An antibody Fv against a bacterial TusA family sulfurtransferase

The starting design was an antibody Fv modelled against a bacterial sulfurtransferase of the TusA family. Every gain, loss or lack of change described here was estimated by computation, and none was measured.

Target sequence: MMEKGIVVDVRGITPDERLKKVSAELDNVNVGELVEIVADDERMLKLAPMMVKSIGKAKFVKSWAAEDGFYHTLVRRE

Starting design: VH: QVQLQQPGAELVKPGASVKVSCKASGYTFKYAAIYWVKQRPGQGLEWIGRILTRNDDTNYNQKFKGKATLTVDKSSSTAYMQLSSLTSEDSAVYYCAINGSENGIVMEYWGQGTSVTVSS VL: DIVMTQSQKFMSTSVGDRVSVTCKASQNINNYLAWYQQKPGQSPKALIYSASNRLSGVPDRFTGSGSGTDFTLTISNVQSEDLAEYFCQQEYSSPLTFGAGTKLELK

This is the structural model for those sequences.
């Protein structure tokens, strides 16, 4: 299994709180680096593009339901 | 079968503290959010806060900051809520709950509640 | 804080009827809304998540609907065991807040 880059874990976190957490964590990420967000909320598959756009610090790449049973979103720091 | 085991009752004196346990079984405790809820007759349900088992991160209802302290012991799959400086306003039933739905953050599994009575 | 308003504290009904319990959020919560049932002397039981999805083991007569700010729990073909208090709860923003509850009574 390939190791991923920076991981932001928002499992168990409400939508409002996770937006703030992702925004804060992205401040510590260099431009051009990939960040993977891990959530336990299937609605992230649909909502992640809007969340990432609202934050304004990264570009949405993709979201998927992973084999670990959680929902992952990949973004690139801008 | 997910089960959350709480003591049925705690009798405590004003000014003291009490630590209410919530032992989880049949659940993968590593990635859980453990919630605590207060219920008094006529006051409905009040969310106290939650603790994330993976990193002990807490989020409290501002009303309960300084009153409640949430902790977890991963080795025993047990969450704790400590209530401090007890007054009669703290007499209530206290529930623990865990998220369990694959699609969410809903409090799917609930303990049976602990009746805390603060009396002189 | 998001205020959850259940405008009816009590509702009277008869076995076989259809009742609707309403819940209004003070702001848009998308579909981050759960419904709970609580019978006397028991802990709350989760019925509905994501506004409209029944949890496992919840009878089909329980239907959740709505999104945004206005939500409804509908109980069709009410049974005597449905005597309980029903709470909505938003799961969009901390602190998580509950409605004050609606007690369903049989006539």

Numbering is sequential along each chain. Binder residues carry VH or VL, and all others belong to the target.

The Fv sat across two stretches of the target, D9 to R18 and D40 to L47. Along the first, VH R54 formed a salt bridge with D9 and VH R50 another with E17, while VH L52, VH I105 and VL Y92 covered G12 to P15. Along the second, VH N99 and VH G104 hydrogen-bonded to D40, and VL N31, VL Y32 and VL S50 surrounded R43. Each variant was built on the incumbent, the best design up to that point, and compared with it.

The first variant combined VH S101K, VH I105P and VL E91D, and it was predicted to bind better. VH S101 had made no lasting contact, whereas the lysine lay against G69 and F70. The proline kept the isoleucine's contact with T14. VL E91 had only grazed T14 and P15, but the shorter aspartate formed a salt bridge with R43. Either new contact could have helped, and all three mutations were carried forward.

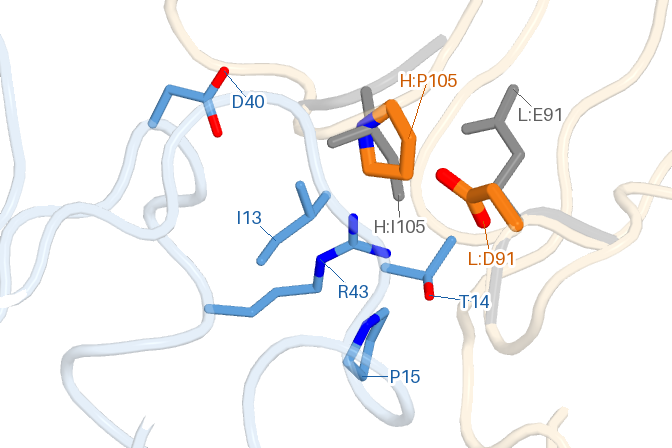
VH I105P and VL E91D beside target I13, T14, P15, D40 and R43, with old side chains gray, new ones orange and target residues blue. These views use one predicted model apiece and draw its polar contacts as dashes; the discussion ignores those that don't recur across predictions.

VH N103H, in CDR-H3, left predicted binding essentially unchanged. The asparagine had hardly reached D40 and R43, and the histidine hydrogen-bonded to both through its backbone. Bonds to E42 appeared nearby, but VL Y32 lost D41 and L47, so gains and losses may have cancelled. The incumbent stayed.

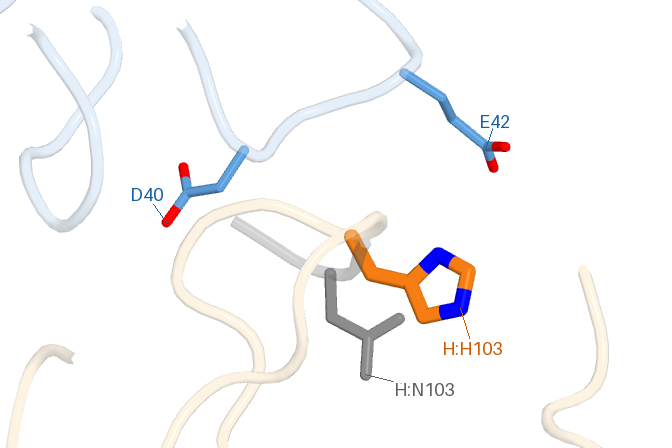
VH N103H with target D40 and E42.

With VH T53P, the modelled interface improved. Neither threonine nor proline made steady contact with the target from this CDR-H2 position, so the effect was presumably indirect. Proline restricts the backbone and may have steadied the loop between VH L52 and VH R54. Elsewhere, VH P105 gained I13, and VH E102 and VL Y49 bonded to E42, although VL Y32 let go of D41 and L47. This became the incumbent.

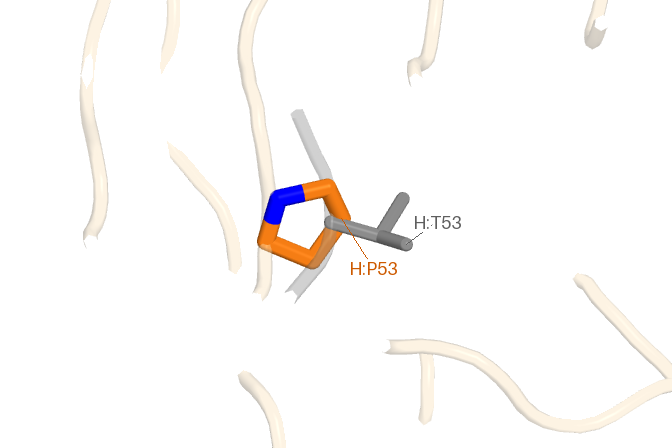
VH T53P, with no target residue near enough to be drawn.

VH P105L was predicted to weaken binding. Leucine added G12 to the proline's contacts with I13 and T14, but VL Y49 and VL N53 lost their hydrogen bonds to E42. A bulkier, more flexible residue may have shifted the fit, and the proline was retained.

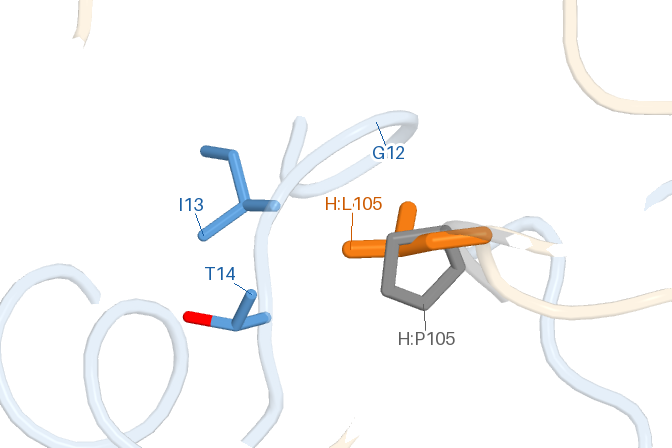
VH P105L with target G12, I13 and T14.

Pairing VH R54G with VH N99D was expected to give a much weaker binder, and the complex could not be modelled with confidence. The arginine had supplied a salt bridge to D9 and hydrogen bonds to the backbone of D9 and R11, which a residue without a side chain cannot replace. The aspartate put a negative charge where asparagine had bonded to the acidic D40. Either could have been costly.

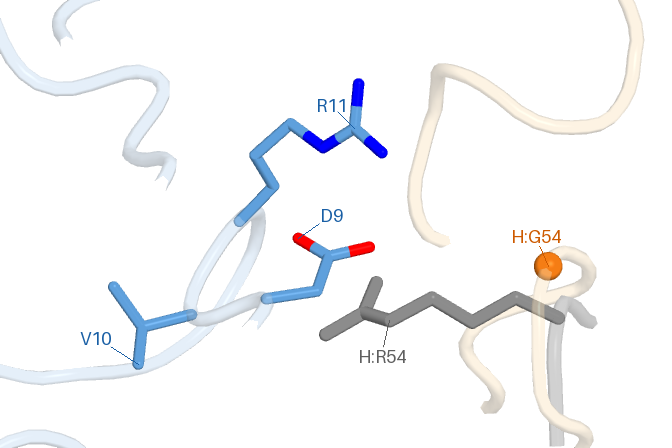
VH R54G with target D9, V10 and R11.

The modelled interface deteriorated sharply with VH E102Y, VL Y32D and VL Y49K. The new tyrosine kept contact with Y71 but lost the backbone bond to E42, and the lysine lost the bond that VL Y49 had made there. VL D32 traded packing against P15 and R43 for a salt bridge to R43, while VL D91 lost its own. The two aspartates may have competed for one arginine.

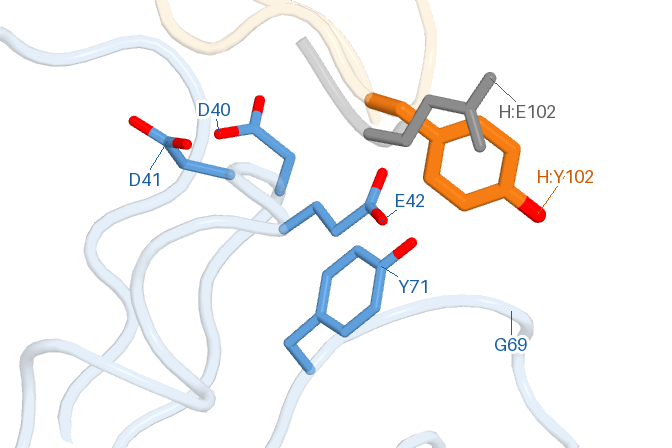
VH E102Y with target D40, D41, E42, G69 and Y71.

VH N99P together with VH G104Y was predicted to diminish binding greatly. Both original residues had hydrogen-bonded to D40, the asparagine apparently through its amide and the glycine through its backbone. The proline made no stable contact, and the tyrosine merely rested against D40. VH A33 and VH Y35 also lost G12, suggesting a disturbance that spread beyond CDR-H3.

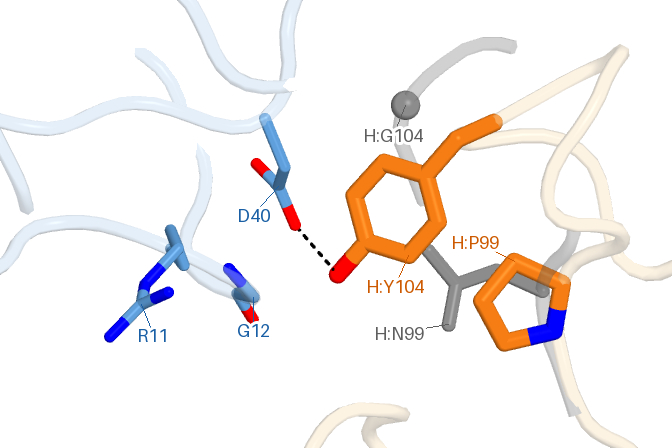
VH G104Y and VH N99P with target R11, G12 and D40, the old binder laid onto the new pose.

A variant carrying VH P105G, VL S93A and VL L96A was predicted to bind worse. Glycine gave up the packing against I13 and T14. VL A93 still touched D16 but lacked the hydroxyl to bond with it, and VL A96 lost the leucine's faint contact with T14. Trimming all three probably left this stretch less well covered.

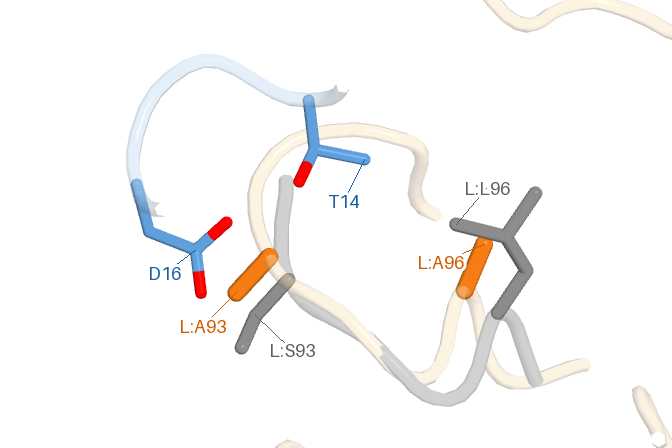
VL S93A and VL L96A with target T14 and D16.

VH R54H, VH E102Y and VL Y49R also made for a weaker expected binder. Histidine still hydrogen-bonded to D9 but gave up the salt bridge and the bonds to the target backbone. VH Y102 lay against G69 and Y71 without the backbone bond to E42. VL R49 turned a hydrogen bond to E42 into a salt bridge, which apparently did not repay the losses.

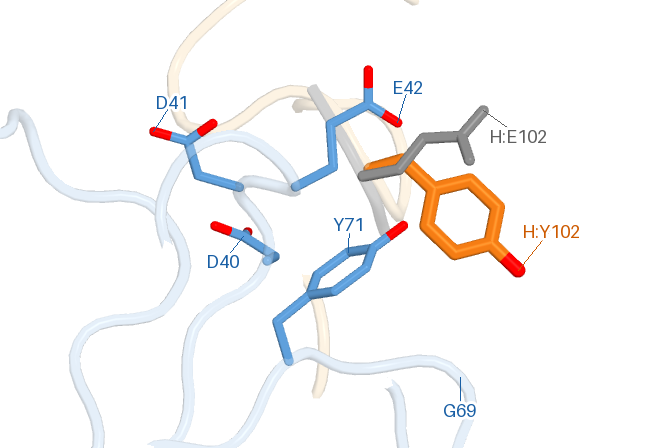
VH E102Y with target D40, D41, E42, G69 and Y71.

For VL Y32Q with VL S94T, predicted binding weakened considerably. Glutamine kept P15 and hydrogen-bonded to R43 where the ring had packed, and threonine touched E17 more than the serine had. Yet the VL D91 salt bridge and two bonds to E42 disappeared. The aromatic ring may have helped hold R43 in place, though the threonine's share was not separated.

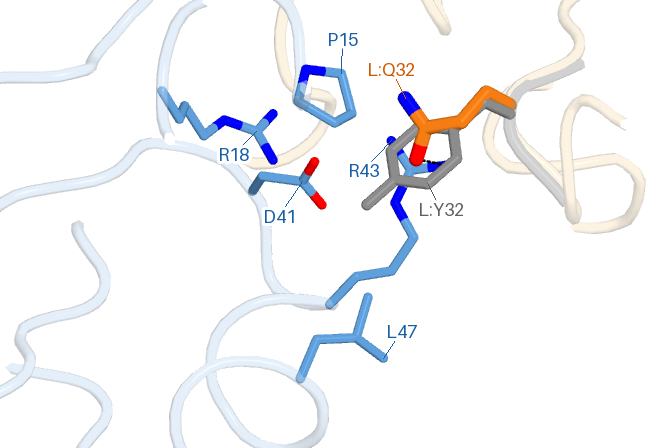
VL Y32Q with target P15, R18, D41, R43 and L47.

VL Y49F made no appreciable difference to predicted binding. Removing the hydroxyl from this framework residue exchanged a hydrogen bond to E42 for packing against it, so that bond seemed dispensable. The incumbent kept its tyrosine.

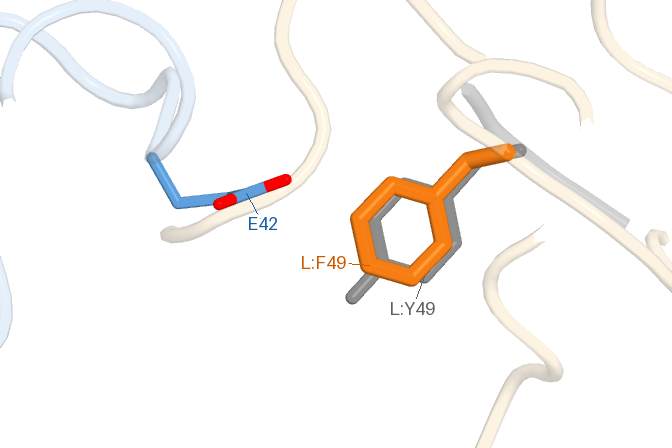
VL Y49F with target E42.

The combination of VH A33V, VH E102T and VL Y32N was predicted to bind far worse, and no reliable pose emerged. In the incumbent, VH A33 lay against G12, VH E102 against Y71, and VL Y32 against P15 and R43. Valine might have crowded the first contact and the shorter residues loosened the others, but that was only conjecture.

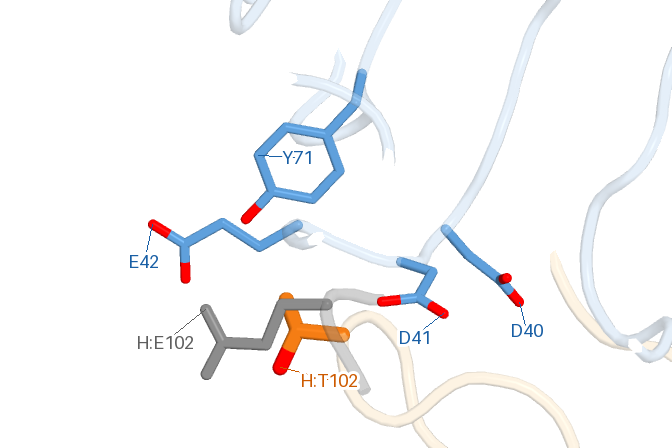
VH E102T with target D40, D41, E42 and Y71.

VH K101G alone was predicted to weaken binding severely. The lysine had stretched along G69 and F70 and hydrogen-bonded to the backbone of D68, whereas glycine scarcely brushed the target. VH P105 also lost I13. This suggested that the long side chain was an anchor, although glycine may have loosened CDR-H3 as well.

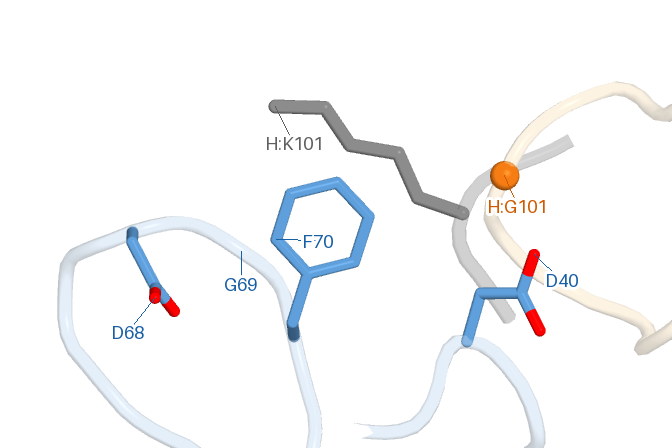
VH K101G with target D40, D68, G69 and F70.

With VH N99R and VL Y92F, the modelled interface deteriorated greatly, leaving no dependable pose. Arginine might seem a good match for D40, but it is much longer than the asparagine that had bonded there. Phenylalanine kept a ring where tyrosine had met P15. Crowding by the arginine was plausible, though neither mutation was tested alone.

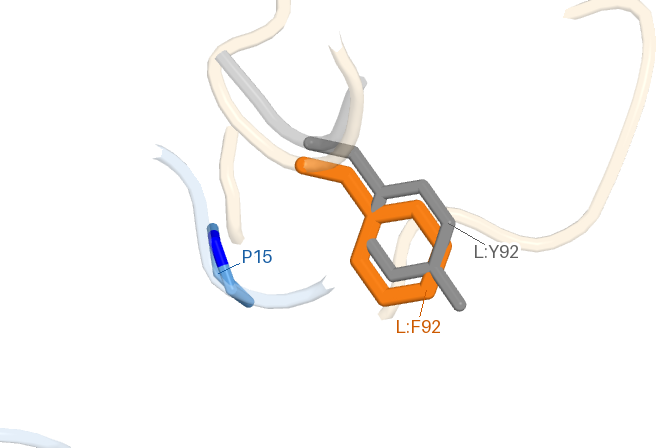
VL Y92F with target P15.

VH N103H combined with VL L55F was predicted to boost binding. The histidine kept the backbone bond to D40 that the asparagine now made, and added hydrogen bonds to E42 and R43, while VL Y49 and VL N53 released E42. Neither residue at VL 55 had steady target contact. The histidine had been neutral before VH T53P arrived, so the gain could reflect the new background, an indirect effect of phenylalanine, or both. This variant became the incumbent.

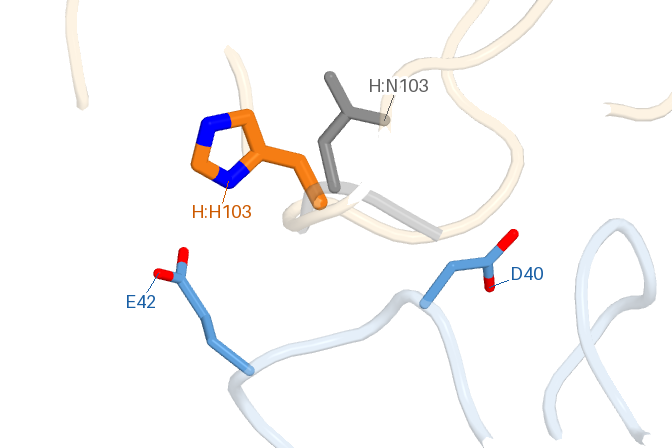
VH N103H with target D40 and E42.

VH N99P on its own was predicted to diminish binding. Proline has no hydrogen-bond donor, and the bond to D40 dwindled to a marginal contact. VH R54 also lost packing against R11, and VH P105 against I13. The asparagine stayed.

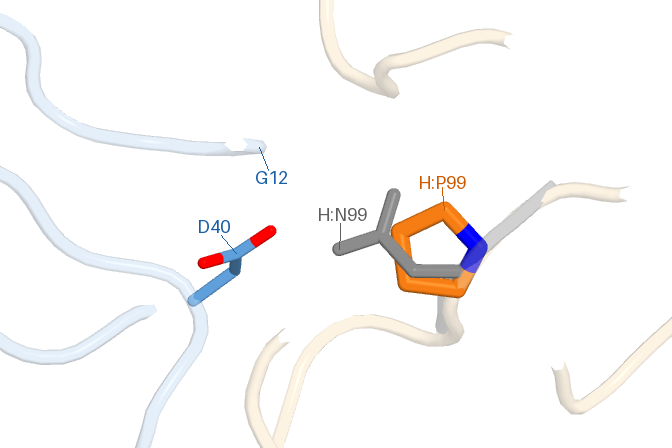
VH N99P with target G12 and D40.

The best design overall carried VH T53P, VH S101K, VH N103H, VH I105P, VL L55F and VL E91D. It was predicted to bind far better than the start, and its interface was modelled with confidence.

Final design: VH: QVQLQQPGAELVKPGASVKVSCKASGYTFKYAAIYWVKQRPGQGLEWIGRILPRNDDTNYNQKFKGKATLTVDKSSSTAYMQLSSLTSEDSAVYYCAINGKEHGPVMEYWGQGTSVTVSS VL: DIVMTQSQKFMSTSVGDRVSVTCKASQNINNYLAWYQQKPGQSPKALIYSASNRFSGVPDRFTGSGSGTDFTLTISNVQSEDLAEYFCQQDYSSPLTFGAGTKLELK

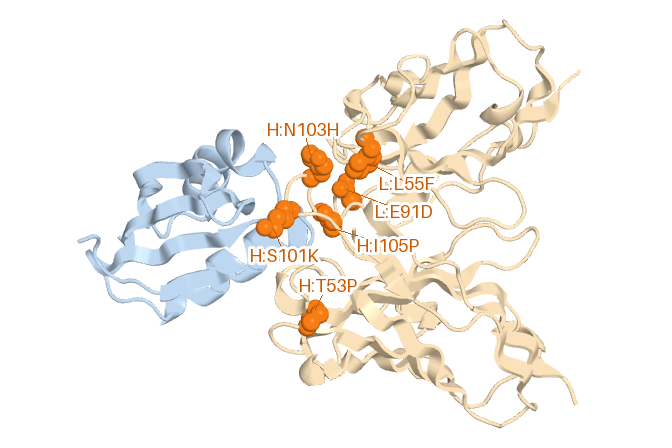
The whole final complex, with the target pale blue, the binder pale orange and side chains that differ from the start as orange spheres.

For this target, the predictions favored a long lysine at VH 101 reaching D68 to F70, an asparagine at VH 99 bonding to D40, and prolines at VH 53 and VH 105, the latter against I13 and T14. With less certainty, since these changed only in groups or not at all, they favored arginines at VH 54 and VH 50 facing D9 and E17, glycine at VH 104 beside D40, and tyrosine at VL 32 with aspartate at VL 91 around R43. Histidine at VH 103 suited E42 in the final combination, and VL 49 accepted either tyrosine or phenylalanine.

The predictions argued against glycine at VH 101, proline at VH 99 and leucine at VH 105. Every variant that replaced VH R54, VH E102 or VL Y32 also fared worse in the models, even when it gained a salt bridge. What they favored was close packing and backbone hydrogen bonds across both stretches of the target, with charges added only where those contacts survived.